# Shaping a nanobody against ribosomal protein bL21

The surface covered by this nanobody is a patch of strands and adjoining loops in the N-terminal half of bL21, a protein of the bacterial large ribosomal subunit. All structures and binding effects described here come from computation, and none has been measured.

Target sequence: MYAVIESGGKQHRVVEGETLKLEKIDVPTGGSIEFDRVLLIGGDSVKIGTPLVAGGKVTAEVVAHGRHGKIKIVKFNRRKHYRRETGHRQWYTEVKITGITA

Starting nanobody: QVQLVESGGGLVQPGGSLRLSCAASGFTFDDLMNYWVRQAPGKGPEWLSHMEPNSDNSKYTDSVKGRFTISRDNAKNTLYLQMNSLKPDDTAVYYCVAINLGEPVEIYWGQGTQVTVSS

The two are predicted to dock like this:
């Protein structure tokens, strides 16, 4: 069973027990998160949202917060303003999916 | 441009049969998840059946199992729903849906075809 959630303006396909990195969420490590923007729940049976699945929820636990590592996005003129500004690198929240509820 | 076009709906008596077709352009059905979904008046959408990419495997919700058959003709890029032993409770708008489970997830809906089962 899997779900598609919307978080940080992006869609993520998730399964229970998976860890994934999301846009920063202001919840301390070990805290719980409930995602209520569920677009799809799939598996042996399927629920499809129009746009959201009614009663759809995905629960998760915050594992860590961090910054994206040495991976650089090559952009036009990026070295002009941002080459040394560590505070401008994207923060992420790593979560473990604990449950998918239809 | 991605497009899904359903056809084959109409009025049928209880116990009758209909075959719905869904022609796709702008993508290949065999590459995506393929679904039939219906929505009856005053109810939320109900998943009926699906086929997975690159597979003949199909799944059905309990209420249509044994009566409805999903199939795919890759040469015609067309998805079908054969509906037998139709009941008044099957009256709904039937939608063809294709889903790319990539990143980002993309969901394509047809415009729907009306099926009415009535004496």
């Amino acid at each position: 069973m899997y779900a598609v959630i919307e978080s940080g303006g992006k869609q993520h396909r998730v399964v229970e027990g998976e860890t994934l990195k999301l846009e920063k969420i202001d919840v301390p490590t070990g805290g719980s998160i409930e995602f209520d923007r569920v677009l799809l729940i799939g598996g042996d049976s399927v629920k499809i949202g129009t746009p959201l699945v009614a009663g759809g929820k995905v629960t998760a636990e915050v594992v860590a917060h961090g910054r994206h590592g040495k991976i650089k996005i090559v952009k036009f003129n990026r070295r002009k303003h941002y080459r040394r500004e560590t505070g401008h690198r994207q923060w992420y929240t790593e979560v473990k999916i604990t449950g998918i509820t239809a | 441009q991605v497009q899904l076009v359903e056809s084959g709906g109409g009025l049928v008596q209880p116990g009758g049969s209909l075959r719905l077709s869904c022609a796709a352009s702008g993508f290949t059905f065999d590459d995506l998840m393929n679904y039939w979904v219906r929505q009856a008046p005053g109810k939320g959408p109900e998943w009926l059946s699906h086929m997975e990419p690159n597979s003949d495997n199909s799944k059905y919700t309990d209420s249509v199992k044994g009566r409805f058959t999903i199939s795919r003709d890759n040469a015609k890029n067309t998805l079908y729903l054969q509906m037998n032993s139709l009941k008044p409770d099957d009256t709904a708008v039937y939608y063809c849906v294709a889903i790319n489970l990539g990143e980002p997830v993309e969901i394509y809906w047809g415009q729907g075809t009306q099926v009415t089962v009535s004496s």

Residues are numbered sequentially along each chain, without an antibody numbering scheme. Each variant is compared with the parent sequence, meaning the best design up to that point.

## Variant 1: I107L

Q: Binder I107 lies in CDR3, and its contacts are unknown because the starting design has no reliable pose. Is I107L harmful or helpful?

A: Helpful, the prediction suggests. L107 rests against target L40. Leucine branches farther from the backbone than isoleucine, which may suit this hydrophobic spot. I107L enters the parent sequence.

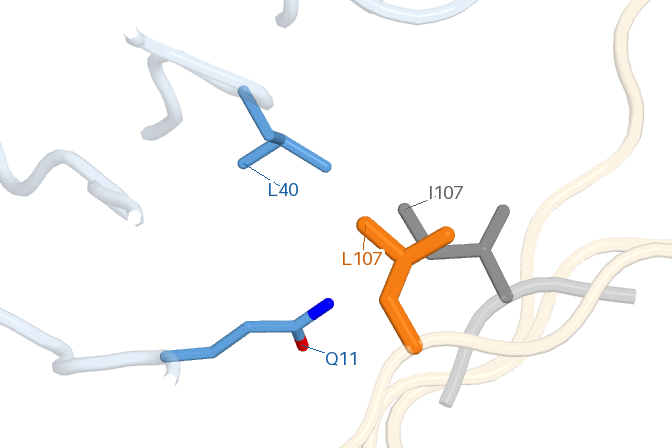
I107L near target Q11 and L40, with the old side chain gray, the new one orange and target residues blue. In every panel, a dashed line is a polar contact in that particular model; a bond that most other predictions lack is treated as absent in the text.

## Variant 2: Y35G

Q: Binder Y35, in CDR1, hydrogen-bonds to target Y2 and lies against V46. Suppose Y35G were introduced. What would happen to binding?

A: It is predicted to weaken, and no dependable pose emerges. Glycine has no side chain to supply either interaction, which probably explains the loss.

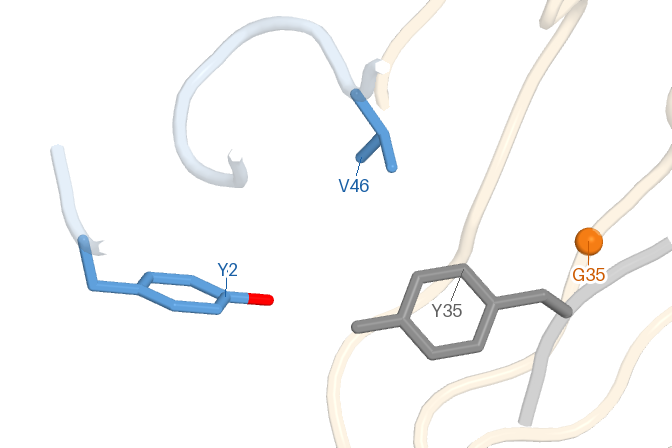
Y35G beside target Y2 and V46.

## Variant 3: V105L

Q: Binder V105, in CDR3, only grazes target V4, Q11 and R13. Is this binder improved by V105L?

A: It appears not; predicted binding worsens and the pose becomes uncertain. Such light contacts do not explain why, though a longer side chain may fit poorly.

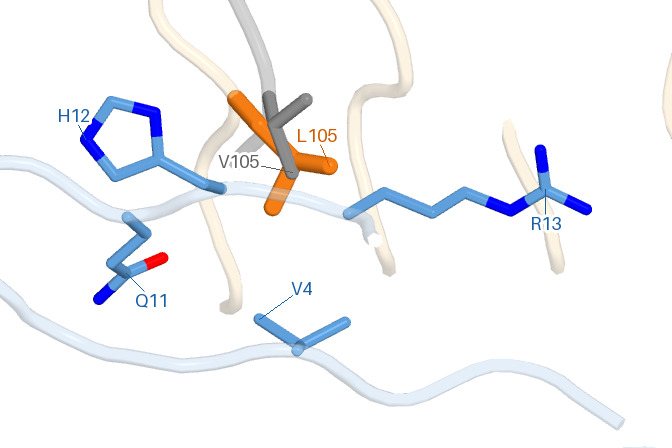
V105L among target V4, Q11, H12 and R13.

## Variant 4: I99F and L101E

Q: In the binder's CDR3, I99 leans on target L40 and L101 on R13. Are I99F and L101E together harmful or helpful?

A: Harmful, by prediction, leaving no trustworthy pose. Glutamate could in principle pair with R13, but it gives up a hydrophobic side chain, and phenylalanine adds bulk. Either could be responsible.

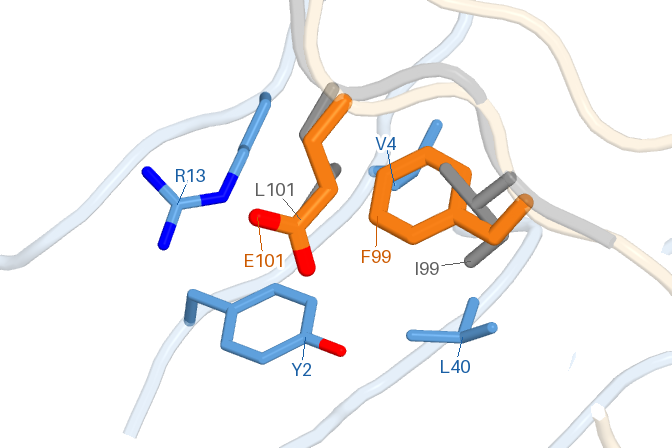
I99F and L101E with target Y2, V4, R13 and L40.

## Variant 5: V105D and L107I

Q: Binder V105 brushes target V4, Q11 and R13, while L107 contacts L40. What would V105D with L107I do to binding?

A: It is expected to weaken greatly, and the model cannot place the binder reliably. L107I reverses the first gain, and aspartate may add a cost by bringing charge near V4. Their shares cannot be separated.

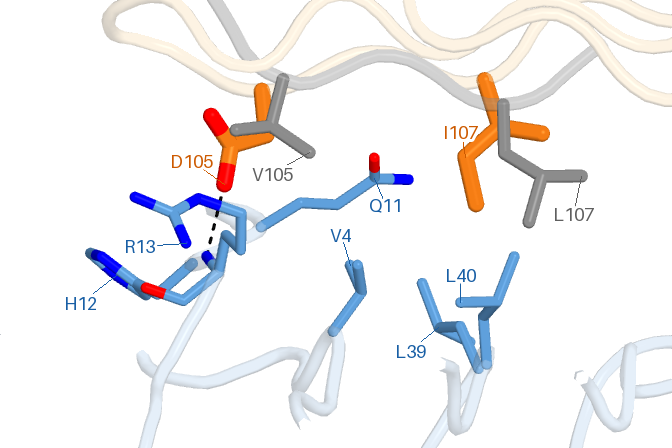
V105D and L107I with target V4, Q11, H12, R13, L39 and L40.

## Variant 6: L101V

Q: Binder L101 sits against target R13. Is the nanobody improved by L101V?

A: It appears not; modelled binding worsens, with no settled pose. Valine is still hydrophobic but may be too short to reach the arginine.

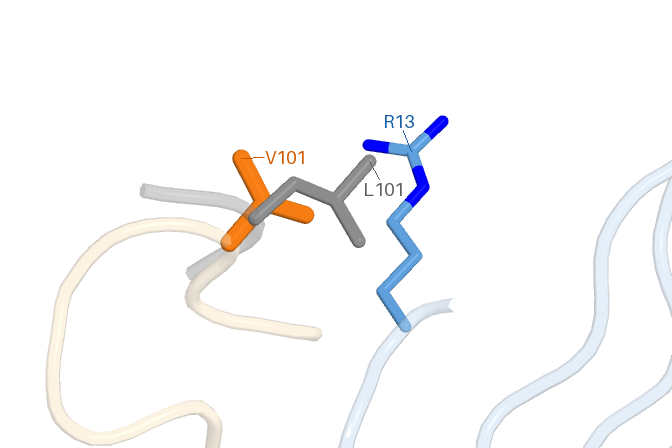
L101V next to target R13.

## Variant 7: L107A

Q: Binder L107 rests on target L40. Is L107A harmful or helpful?

A: Very harmful, according to the prediction, and the pose is no longer clear. Alanine's methyl group probably leaves L40 poorly covered.

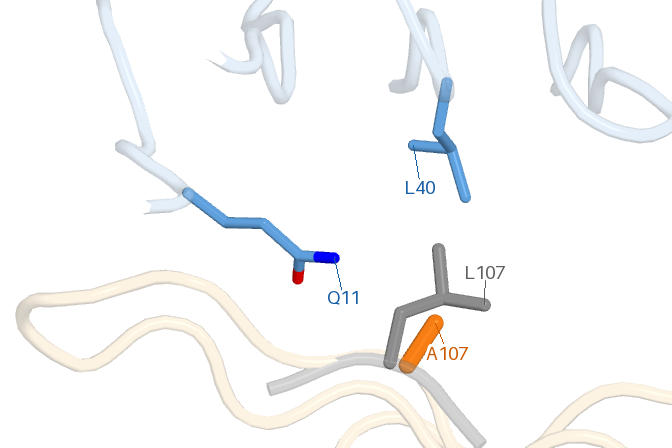
L107A near target Q11 and L40, with the variant laid onto the parent's pose.

## Variant 8: I99L

Q: Binder I99 contacts target L40. Suppose I99L were introduced. How would binding respond?

A: It is predicted to improve greatly. L99 packs against target V4 instead. Size and hydrophobicity are unchanged, so shape is the likely cause. I99L joins I107L in the parent sequence.

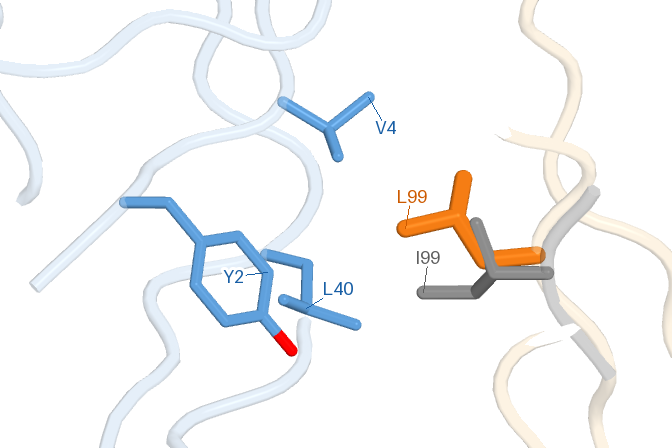
I99L with target Y2, V4 and L40.

## Variant 9: L107G

Q: In the new parent, binder L107 touches target L40 and makes a backbone hydrogen bond to Q11. Is this binder improved by L107G?

A: It appears not; computed binding is far worse, and no convincing pose remains. Glycine could still make the backbone bond, but it removes the packing and probably loosens the loop.

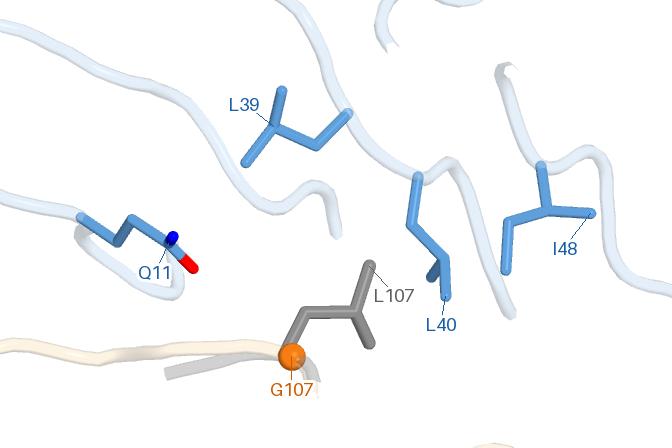
L107G laid onto the parent's pose, with target Q11, L39, L40 and I48.

## Variant 10: Y35R and L107F

Q: Binder Y35 hydrogen-bonds to target Y2 and covers L40 and V46, while L107 meets Q11 and L40. Are Y35R and L107F together harmful or helpful?

A: Strongly harmful in the model, which finds no reliable pose. A charge beside hydrophobic residues and a bulky ring near L40 are both plausible causes.

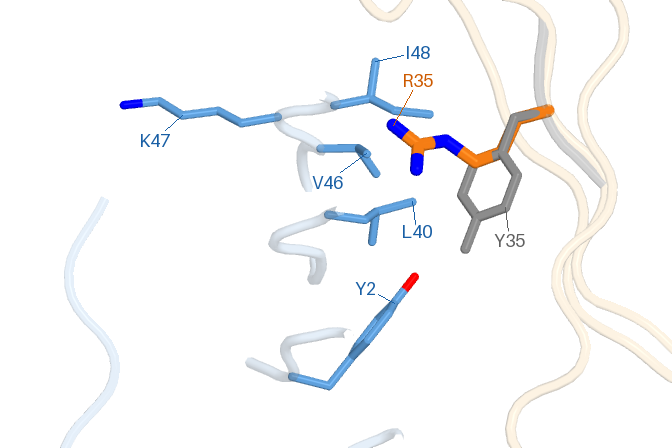
Y35R in the variant laid onto the parent's pose, with target Y2, L40, V46, K47 and I48.

## Variant 11: Y35E

Q: Binder Y35 engages target Y2, L40 and V46. What would happen to binding with Y35E?

A: It is expected to fall sharply. E35 keeps only the V46 contact. Elsewhere, binder M33 gains packing on target Y2, binder H50 meets V46, and binder K59 hydrogen-bonds to the G43 backbone, while binder P45 leaves I48. These gains apparently cannot offset trading an aromatic ring for a charge on a hydrophobic patch.

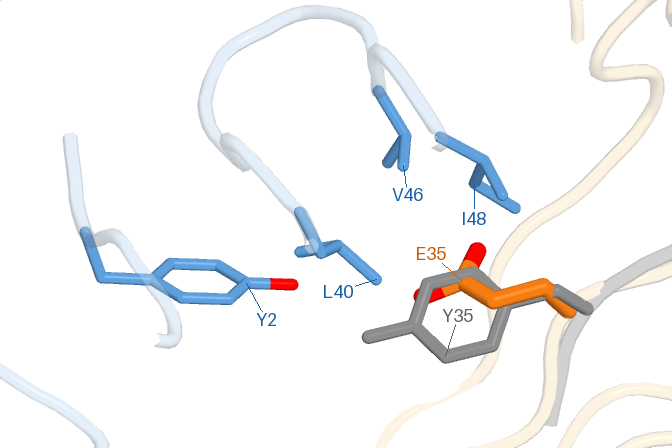
Y35E with target Y2, L40, V46 and I48.

## Variant 12: Y35E and L101E

Q: Binder Y35 contacts target Y2, L40 and V46, and L101 lies along R13. Is the design improved by Y35E with L101E?

A: It appears not; predicted binding is much worse, and the pose is unresolved. Y35E alone already causes a large drop, and a glutamate near R13 does not rescue it.

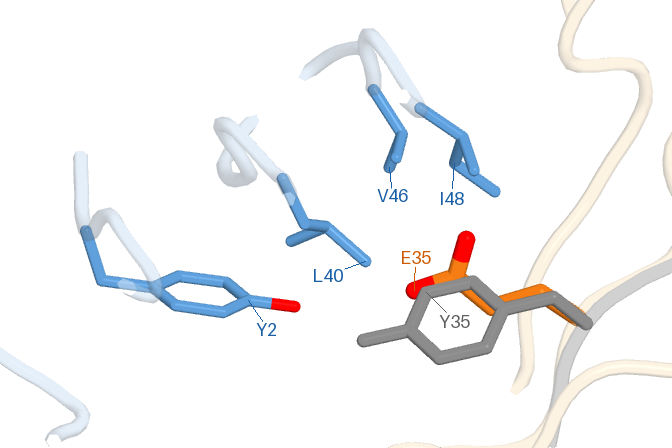
Y35E in the double variant, with target Y2, L40, V46 and I48.

## Variant 13: Y35M

Q: Binder Y35 bonds to target Y2 and presses on L40 and V46. Is Y35M harmful or helpful?

A: Harmful, the model indicates. M35 only skims L40 and V46 and makes no bond to Y2. CDR3 contacts also shift: L99, L101 and V105 gain target L40, Y2 and V4 respectively, but V97 loses I48, and L107 loses Q11 and L40. Hydrophobicity alone seems insufficient at position 35.

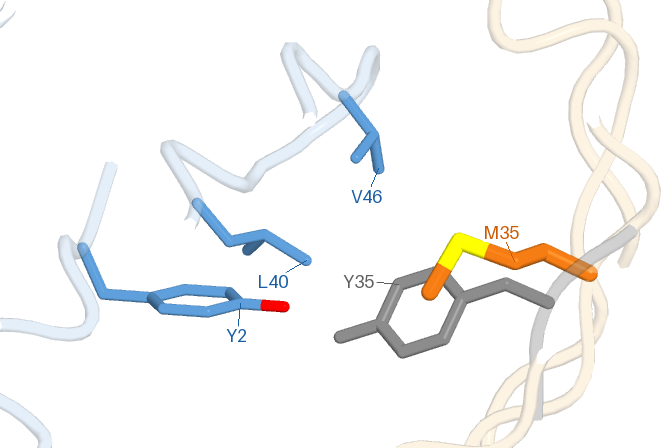
Y35M with target Y2, L40 and V46.

## Variant 14: N54Y and E106R

Q: Binder N54, in CDR2, has no lasting target contact, and E106, in CDR3, grazes target Q11. Suppose N54Y and E106R were introduced. What would happen to binding?

A: It is predicted to improve. R106 lies against Q11, binder V105 gives up its contact there, and Y54 still has no steady partner. Arginine's long side chain may cover Q11 better, but neither substitution is tested alone, so the credit stays with the pair. Both enter the parent sequence.

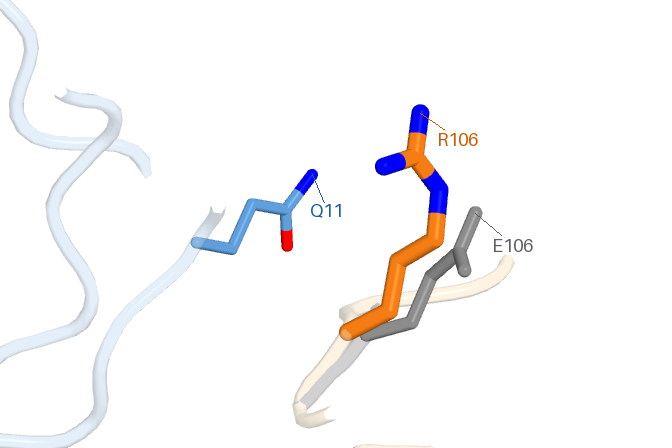
E106R beside target Q11.

## Variant 15: Y35W

Q: Binder Y35 retains its contacts with target Y2, L40 and V46. Is this binder improved by Y35W?

A: It appears not; modelled binding drops steeply, without a dependable pose. Tryptophan is aromatic too, but it is wider and lacks the hydroxyl, so it probably cannot reproduce tyrosine's fit.

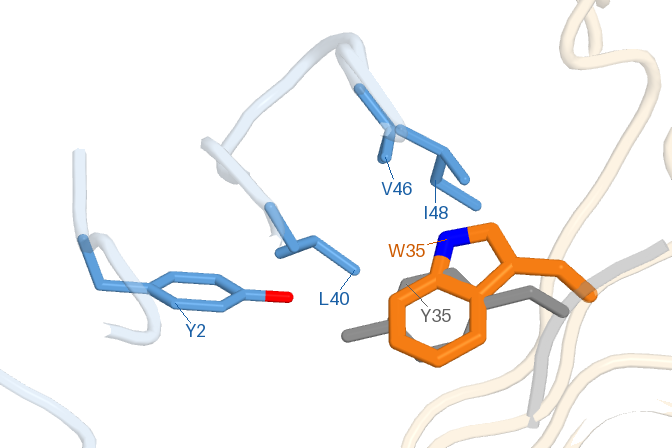
Y35W with target Y2, L40, V46 and I48.

## Variant 16: L107F

Q: Binder L107 packs against target L40 and bonds through its backbone to Q11. Is L107F alone harmful or helpful?

A: Very harmful, by prediction. F107 reaches target V4, L39, L40 and I48, but the backbone bond disappears. Binder L99 loses V4, R106 loses Q11, and V105 moves from H12 to Q11. The ring seems to gain its contacts by displacing the rest of CDR3.

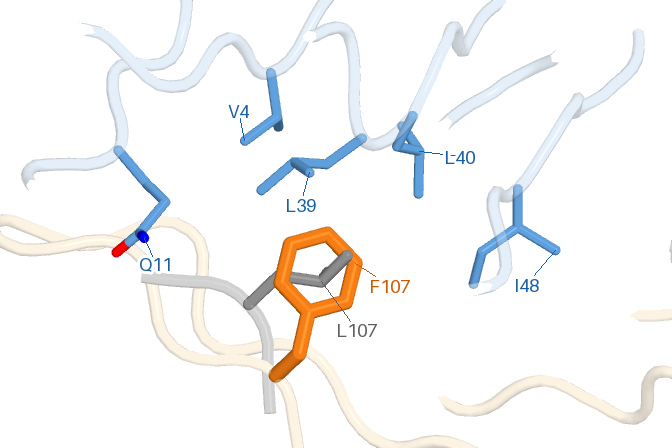
L107F among target V4, Q11, L39, L40 and I48.

## Variant 17: V97W

Q: Binder V97, at the base of CDR3, touches target I48. What would V97W do to binding?

A: It is expected to weaken greatly. W97 contacts target L40 and I48, and binder V105 gains Q11. However, binder W109 loses I48 and T50, and R106 loses Q11. The large ring probably crowds out its neighbors.

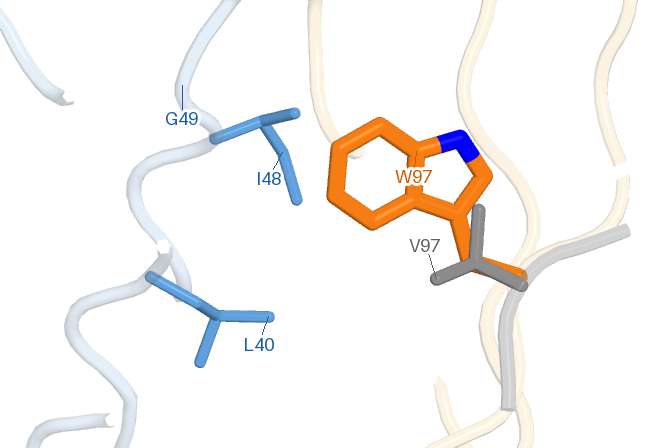
V97W with target L40, I48 and G49.

## The final design

The best design overall is variant 14, carrying N54Y, I99L, E106R and I107L. It is predicted to bind far better than the starting nanobody, with a confidently modelled interface.

Final sequence: QVQLVESGGGLVQPGGSLRLSCAASGFTFDDLMNYWVRQAPGKGPEWLSHMEPYSDNSKYTDSVKGRFTISRDNAKNTLYLQMNSLKPDDTAVYYCVALNLGEPVRLYWGQGTQVTVSS

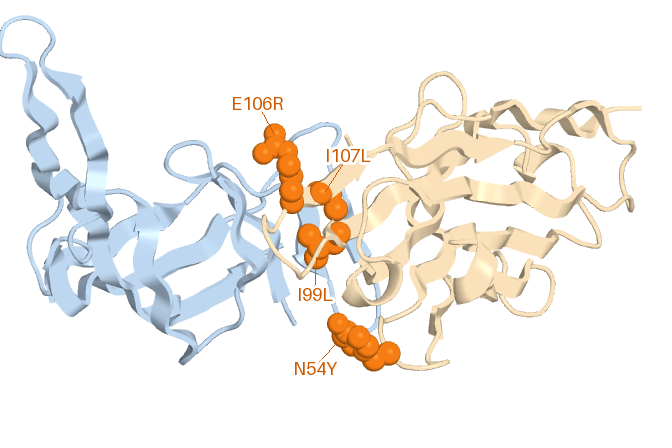
The final complex, with the target pale blue, the binder pale orange and side chains that differ from the start as orange spheres.

## What this target wants

The predictions favor closely fitted hydrophobic side chains over target V4, L40, V46 and I48. Binder position 35 does best with tyrosine, which hydrogen-bonds to Y2 while covering L40 and V46. Positions 99 and 107 favor leucine over isoleucine, with L99 on V4 and L107 on L40, its backbone bonded to Q11. Valine suits position 97, against I48, and position 105, against H12. Leucine is preferred to valine at 101. R106, against Q11, is supported only together with Y54.

Binder M33 also packs against target Y2, and the framework completes the interface: V37, P45 and W109 gather around I48, the latter two also touching T50, while W47 covers S45 and V46. These positions are not varied, so their preferences are unknown.

The predictions argue against replacing Y35, shrinking L107, lengthening V105, or putting large rings at 97 or 107. They also give no support to acidic residues at 101 or 105, although these appear only in pairs. On this surface, extra contacts from one side chain can come at the cost of its neighbors' fit.